Shaping a minibinder against an anti-sigma factor antagonist

The target, an anti-sigma factor antagonist from Planctomycetia (possibly one domain of the protein): MSSYQHFEVSESGDVSIVNFKSDRIMEADMIDELGGELIQLADTDTSKVLLDFSNIAFLSSAALSRLIVMHKHCLANTVSLKLSGMTSDIEKVFTVTRLNTLFDIHAEQAGALASF

The starting design, a helical minibinder of 94 residues: DEEQEEFVAKIKKKIKKFEAGVDKFEELVDDGEDEEELEKIYEELIKKANDIEKAIFKYVKDNKGVDIESIIEVQKELFEALGELFLFFIIYIQ

Predicted starting complex, target first:
């Protein structure tokens, strides 16, 4: 069984749902470990991953950079990646950085799950 | 107050230097610069952005009565520049 330090994984059908344990992704060590764990998940035999941001109050520049790396990795491994549950503050971060054009972002988890 | 105005001016100066670094990164991508050099420059720029974020966070934490509107504006300036960096990085890794 996969055990992750910085998030929990649950299943909805064939979708792996990532729920972050921390509300702030700021610390360098945490970001490096979290980034590695996301890549590890994408390297399993999962083909559908949903990142749920409902617990996230803050994302640093380094965290955003790791999400871009995960996106590239998912594309290379034919893993469908979707994001959901962002607060309005987090949505603004993605809009201002234009990352909303890169990621498939859904307002709610149910909508994201239905769209796979 | 005058101390916050000085802090904001200092941060804006750092953001301007970061923006110049992003402009240089774009130029190097367009010129076909070496992959290892581009990755090194990208990581250095990410570190600079993170250092600016930490400085803003520390200032707000350490000081009472901060003019939040001014702080939000400089954060937005930083994230706009960061978005440009991400755009060129994404183009490069395609």
């Amino acid at each position: 069984m996969s055990s992750y330090q910085h998030f929990e994984v649950s299943e909805s059908g064939d979708v792996s749902i990532v729920n972050f344990k921390s509300d702030r992704i700021m610390e360098a060590d945490m970001i490096d470990e979290l980034g590695g764990e996301l890549i590890q998940l994408a390297d399993t035999d999962t083909s559908k991953v949903l990142l749920d941001f409902s617990n996230i109050a803050f994302l640093s520049s380094a965290a955003l950079s790791r999400l871009i790396v995960m996106h590239k990795h998912c594309l290379a491994n034919t893993v469908s990646l979707k994001l959901s549950g962002m607060t309005s503050d987090i949505e603004k971060v993605f809009t201002v950085t234009r990352l909303n054009t890169l990621f498939d972002i859904h307002a709610e988890q149910a909508g994201a799950l239905a769209s796979f | 107050d005058e101390e916050q105005e000085e802090f904001v001016a200092k941060i804006k100066k750092k953001i301007k230097k970061f923006e110049a670094g992003v402009d240089k990164f774009e130029e190097l991508v367009d010129d076909g610069e070496d992959e290892e050099e581009l990755e090194k420059i990208y990581e250095e720029l990410i570190k600079k952005a993170n250092d600016i974020e930490k400085a803003i966070f520390k200032y707000v934490k350490d000081n009472k009565g901060v003019d939040i509107e001014s702080i939000i504006e400089v954060q937005k300036e930083l994230f706009e520049a960061l978005g440009e960096l991400f755009l060129f990085f994404i183009i490069y890794i395609q």

The site on the target is mostly helical. It includes a stretch of small residues, S61, A62 and S65, and a hydrophobic surface made of L64, I68, V69, V93, V96, T97, L99 and L102, along with K72. Loops contribute R24, M26, F58 and S60.

The binder approaches with its second and third helices. From helix 2, Y42 and E53 hydrogen-bond to target S65 and S61 respectively, while I46 and F57 add nonpolar contacts. Helix 3 presents F79, E80, L82, F86, F89, I90 and I93, mostly to the hydrophobic surface.

None of these binders has been made or tested, so every structure and binding effect is a prediction. Each trial mutates the running best and is compared with it.

Trial 1 makes E53A and F57V in helix 2, and the design ranks far worse. Binder E53 had been hydrogen-bonding to both the side chain and backbone of target S61, and F57 lay against target M26. Alanine cannot make those side-chain bonds, and valine has less reach than phenylalanine. The mutant cannot be placed reliably on the target, so we have no new contacts to inspect, and either mutation could be responsible.

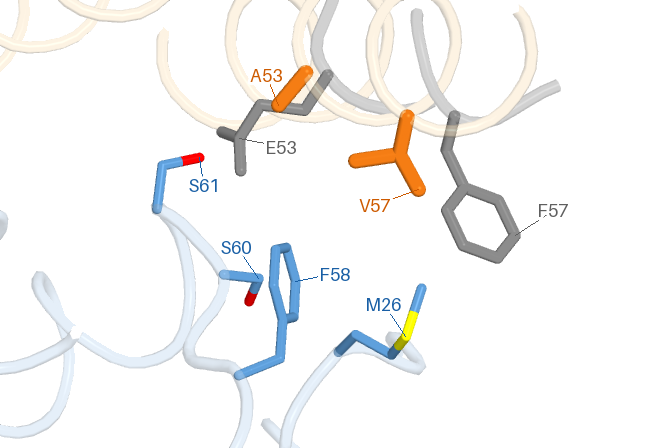
E53A and F57V near target M26, F58, S60 and S61, with old side chains in gray, new ones in orange and target residues in blue. Here and below, any dashes link polar atoms that lie close in one sampled model; the description keeps to bonds found in a majority of the models.

Trial 2 pairs L82E with F86Y in helix 3, giving a poorer predicted binder. Binder L82 rested on target S61, and F86 sat among target L64, S65, I68, T97 and L99. Both replacements bring polar groups to positions that had been nonpolar, which may be costly if they are buried without partners. Again the mutant's placement is uncertain, and the starting design stays.

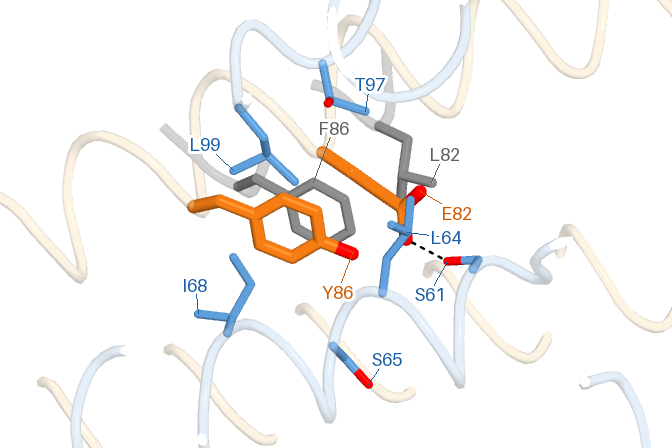
L82E and F86Y with target S61, L64, S65, I68, T97 and L99.

Trial 3 introduces N50D and F79Y, and the modelled interface improves. In helix 2, binder N50 only grazed target S60 and S61, whereas D50 hydrogen-bonds to the backbone of S61 and A62. A carboxylate is a natural partner for exposed backbone NH groups. In helix 3, Y79 keeps the contacts with target V96 and T97 and extends to V93. Binder I93 also gains a bond from its backbone to target K72, while E53 eases away from target S61. We cannot divide the credit, and both mutations enter the running best.

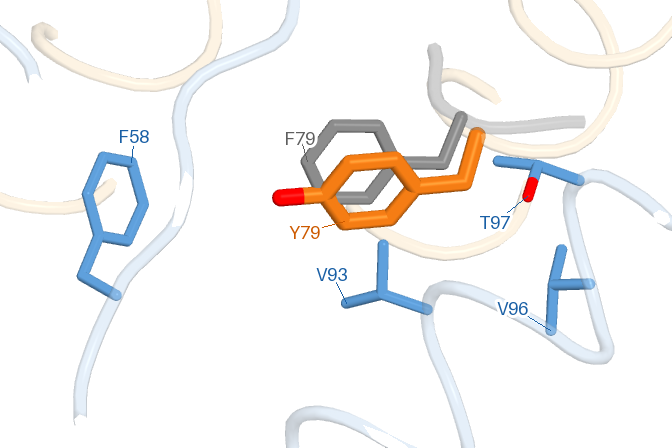
F79Y with target F58, V93, V96 and T97.

Trial 4 is I93L, near the end of helix 3, and predicted affinity is essentially unchanged. Leucine lies against target K72 and keeps the backbone hydrogen bond to it, just as isoleucine did. Either isomer appears to suit the lysine's hydrocarbon stem. The running best keeps I93.

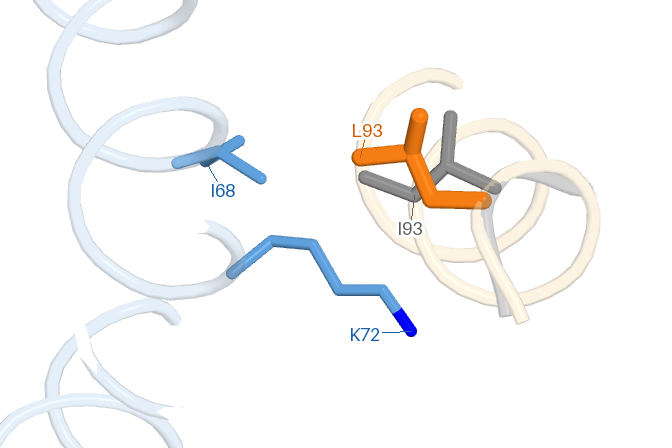
I93L with target I68 and K72.

Trial 5 combines E80M and F86T, and the result is far inferior by the score. Binder E80 touched target V96, while F86 covered the hydrophobic patch around target L64, I68 and L99. Threonine is small and polar, and would probably leave much of that patch unfilled. This remains an inference, because the mutant has no dependable modelled position and E80M is present too.

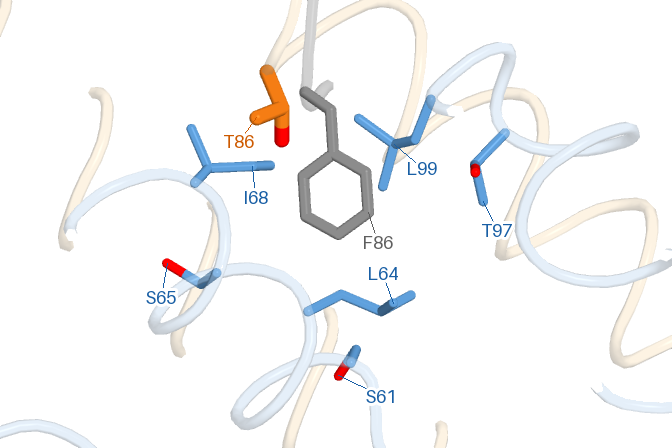
F86T with target S61, L64, S65, I68, T97 and L99.

Trial 6 makes G83L alone, and predicted affinity falls steeply. Binder G83, in helix 3, only brushes target T97, and with leucine there the complex is no longer predicted with confidence. Glycine probably lets the helix approach closely, leaving no room for a bulky side chain. A residue with little contact can still matter because of its size.

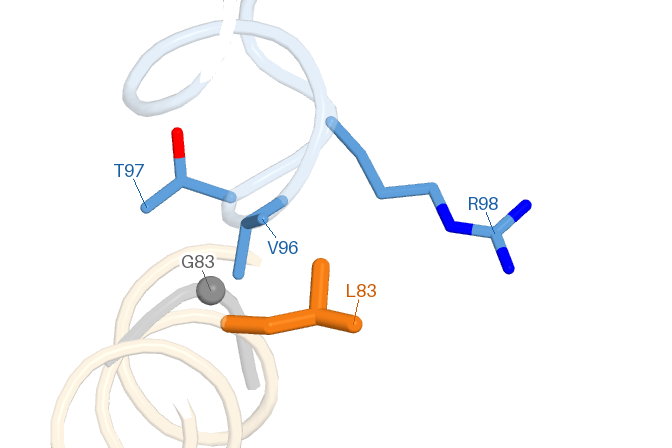
G83L with target V96, T97 and R98.

Trial 7 tests F86Y with F89S, and the modelled interface deteriorates sharply. Binder Y86 stays in the hydrophobic patch and hydrogen-bonds to the backbone of target S61, though it loses T97. One turn along, F89 had covered target I68 and V69, while serine merely skims K72. Binder Y42 and I46 also lose packing. The new hydrogen bond apparently cannot make up for the lost nonpolar contact, and neither mutation is kept.

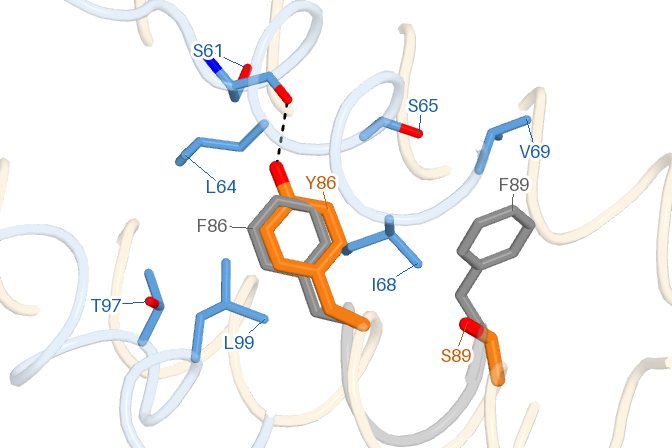
F86Y and F89S with target S61, L64, S65, I68, V69, T97 and L99.

In trial 8, E53D and Y79M give a design that ranks worse. Binder D53 keeps the contact that E53 now makes with target F58 and adds hydrogen bonds to S61. M79 holds target V96 and T97 but loses V93, and the bond from binder I93 to target K72 disappears. A flexible methionine may cover the valines less well than a ring, although the trial does not isolate that effect.

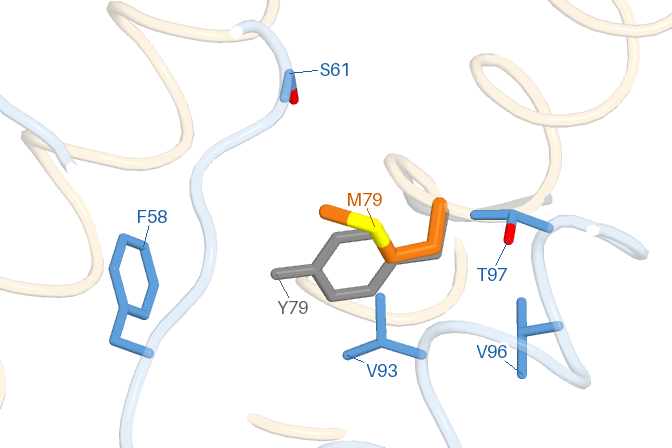
Y79M with target F58, S61, V93, V96 and T97.

Trial 9 makes D50N and L87K, and the design ranks about level with the running best. Binder N50 gives up the aspartate's bonds to the backbone of target S61 and A62, and instead bonds to S61 through its own backbone. Position 87 has no lasting contact as either leucine or lysine. The tie cautions us against crediting D50 alone for trial 3. The running best retains D50 and L87.

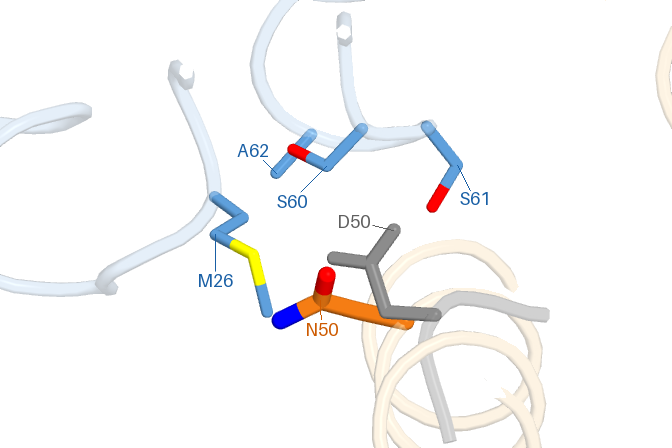
D50N with target M26, S60, S61 and A62.

Trial 10 is the single mutation E80W, which yields a poorer predicted binder. Binder E80 lay against target V96; W80 lies against R98 instead and hydrogen-bonds to it through its backbone. Over in helix 2, Y42 loses its packing with target S65 and D50 loses its bond to the S61 backbone. The large ring may shift the whole binder, trading established contacts for a local gain.

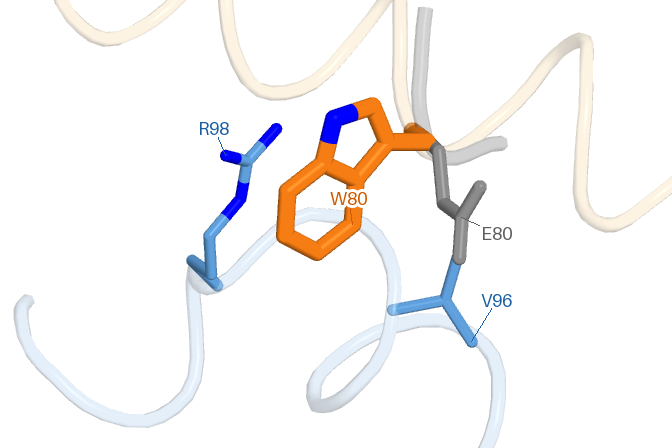
E80W with target V96 and R98.

Trial 11 brings in D31N and Y92F, and predicted affinity rises. Neither binder position, 31 in helix 1 or 92 in helix 3, stays in contact with the target before or after. Removing a charge and a hydroxyl might affect the binder's own fold, but the contacts offer no explanation. Both mutations are carried forward.

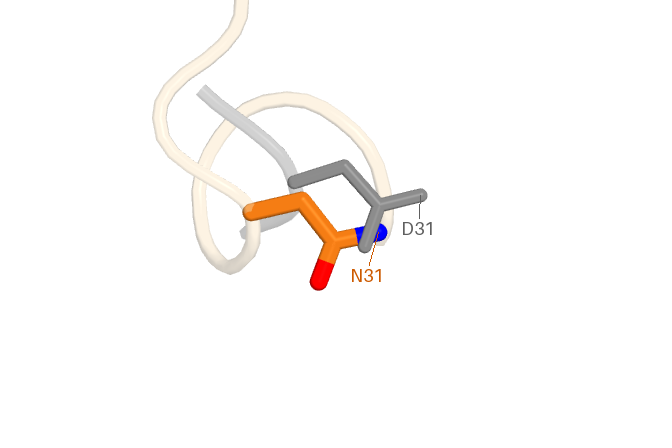
D31N, with no target residue close enough to be drawn.

Trial 12 makes K54Y in helix 2, and the design is superior by the score. Like the lysine before it, binder Y54 has only a glancing contact with target M26. The visible change is a turn away, where binder D50 now also sits against target S61 and hydrogen-bonds to its side chain. The tyrosine may therefore help indirectly, by settling this part of the helix. It joins the running best.

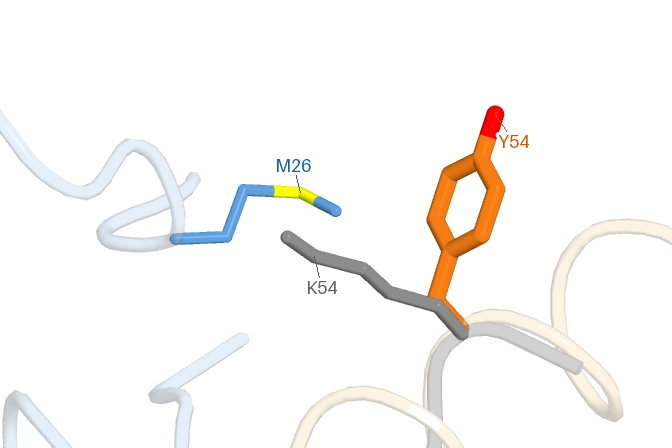
K54Y with target M26.

Trial 13 combines F57Y and K64E, and the modelled interface neither improves nor deteriorates appreciably. Binder residue 57 is now at the rim, just reaching target R24 with either ring, and binder residue 64 lies in a loop with no persistent target contact. Such peripheral positions seem able to accept an extra hydroxyl or a reversed charge. Neither mutation is adopted.

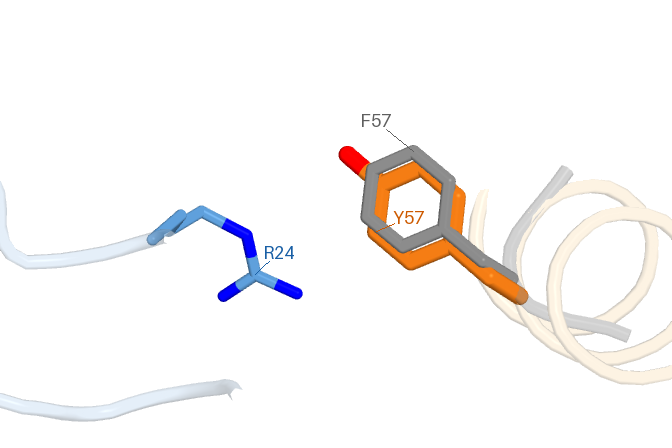
F57Y with target R24.

Trial 14 makes Y42M and E80Y, producing a much poorer predicted binder. Binder Y42 both leaned on target S65 and hydrogen-bonded to it. Methionine lacks the ring and the hydroxyl, and makes no sustained contact. Y80, meanwhile, exchanges the glutamate's packing with target V96 for faint contact with V96 and R98. Both positions lose their hold, so both may contribute.

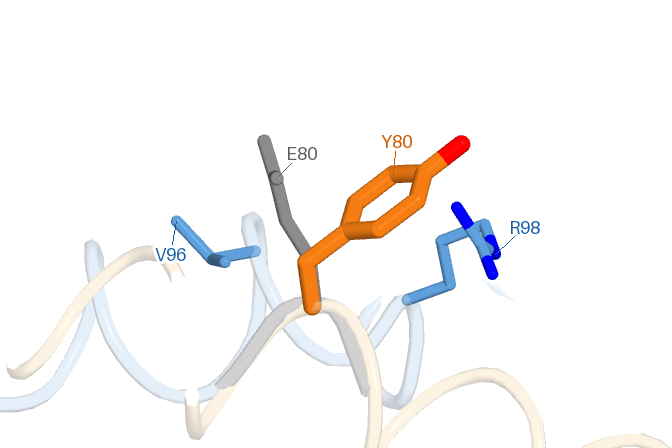
E80Y with target V96 and R98.

With Y79F and I90V, trial 15 ranks worse. Binder F79 still meets target V93, V96 and T97, so the hydroxyl is not needed for those contacts. I90 had nestled against target I68 and L102, and valine, one carbon shorter, hardly reaches them. The contacts point toward I90V as the cause, though it is not tested alone.

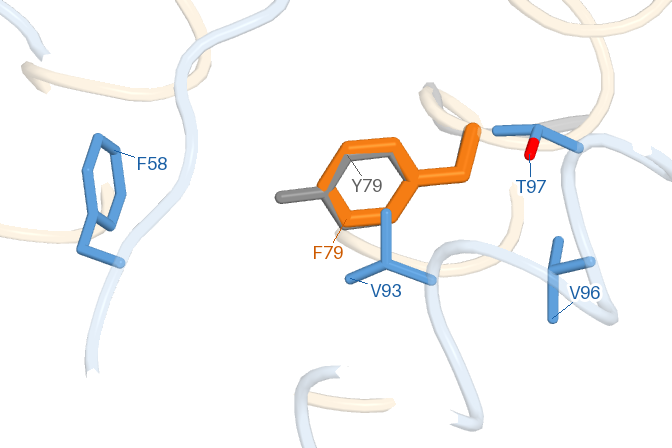
Y79F with target F58, V93, V96 and T97.

Trial 16 introduces D50Y and E80P, and predicted affinity drops a long way. Binder Y50 abandons the aspartate's bonds to the backbone of target S61 and A62, reaching instead to the backbone of M26 and A28 and lying against A28, I31 and A62. P80 still touches target V96, but proline lacks the backbone NH that a helix needs and may distort helix 3. Binder Y42, I46 and F89 each lose a contact, and the cause cannot be assigned to one mutation.

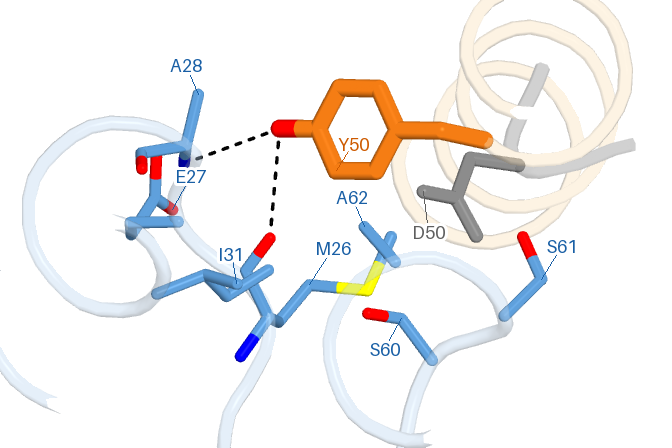
D50Y with target M26, E27, A28, I31, S60, S61 and A62.

Trial 17 changes the binder's C-terminal residue with Q94L, and the design is inferior by the score. Glutamine scarcely met target K72, whereas leucine settles against I68, V69 and K72 and adds a backbone bond to K72. However, binder F89 loses target I68, Y42 loses its packing with S65, and D50 loses its bond to the S61 side chain. The leucine seems to compete for surface that is already well covered.

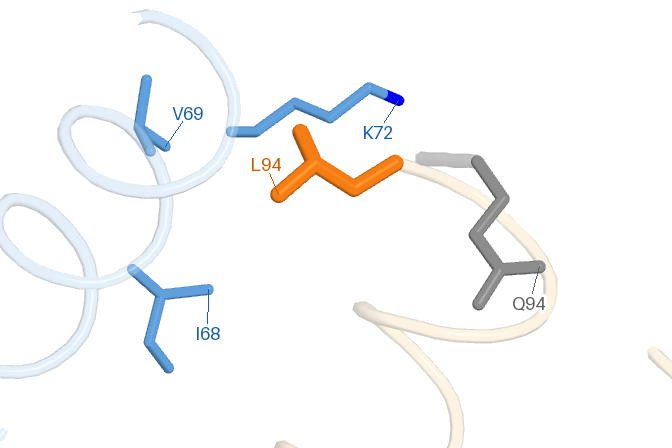
Q94L with target I68, V69 and K72.

Trial 18 pairs L78F with I93L in helix 3, and the design scores about the same. Binder F78 comes just within reach of target S61, and L93 again preserves the contacts with K72. Gains by binder E53 and Y54, at target S60, S61 and M26, accompany losses by D50 at S61 and F86 at T97. These shifts may roughly cancel, and the running best is unchanged.

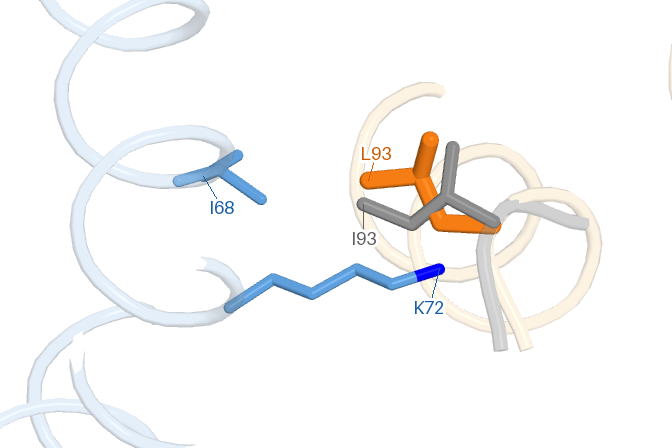
I93L with target I68 and K72.

Trial 19 makes Y42V and I46K, and the modelled interface deteriorates severely. Binder Y42 had bonded to target S65, and I46 had fitted against target S61 and A62. Valine cannot supply that bond, and lysine would put a charge against small, uncharged residues. Either could be damaging, but the mutant's placement is too uncertain to show what happens.

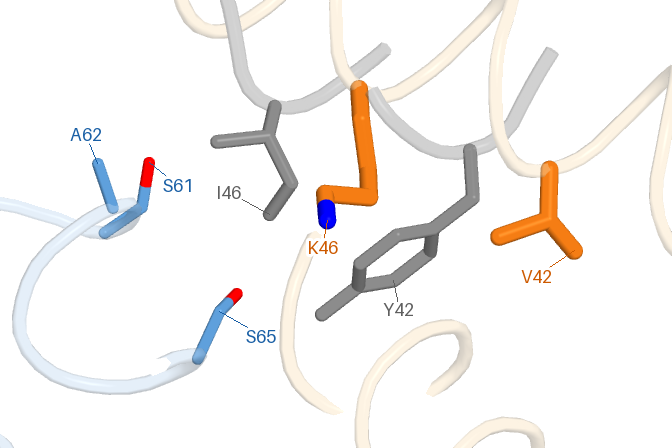
Y42V and I46K with target S61, A62 and S65.

The overall best is the design from trial 12, carrying D31N, N50D, K54Y, F79Y and Y92F. It ranks far better than the starting design, and its interface is predicted with confidence.

Its sequence is: DEEQEEFVAKIKKKIKKFEAGVDKFEELVDNGEDEEELEKIYEELIKKADDIEYAIFKYVKDNKGVDIESIIEVQKELYEALGELFLFFIIFIQ

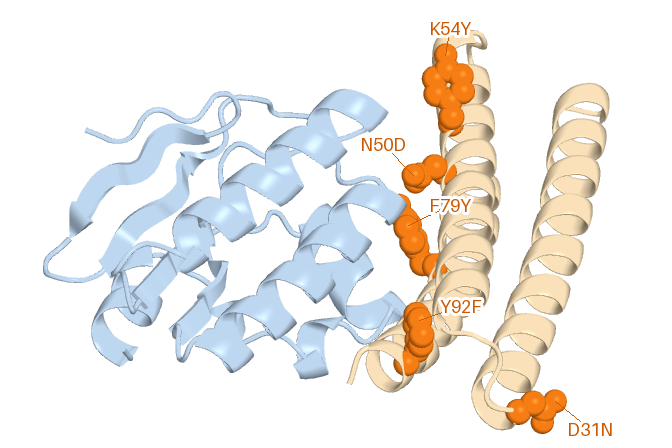
The final complex, with the target in pale blue, the binder in pale orange and side chains that differ from the start as orange spheres.

What does this target want from a binder? Along helix 3, the predictions favor substantial nonpolar side chains: F86 in the patch formed by target L64, S65, I68, T97 and L99, F89 over I68 and V69, and I90 reaching I68 and L102. They also favor an aromatic ring at binder position 79 over target V93, V96 and T97, leucine at 82 beside target S61, and isoleucine or leucine at 93 against target K72.

Along helix 2, the predictions favor a close fit to the target's small residues. Binder Y42 bonds to target S65, I46 lies against S61 and A62, and a short polar residue at 50 bonds to S61, with aspartate also reaching the A62 backbone. Binder E53 rests on target F58, and tyrosine is preferred to lysine at binder position 54. Many of these preferences come from paired mutations and are correspondingly tentative.

The clearest things to avoid, each shown by a single mutation, are leucine in place of binder G83, tryptophan in place of E80, and leucine at the C-terminus. The paired trials also argue against shrinking the main nonpolar side chains or making them more polar. Throughout, the predictions favor keeping both helices seated together over adding a contact at one spot at the expense of the rest.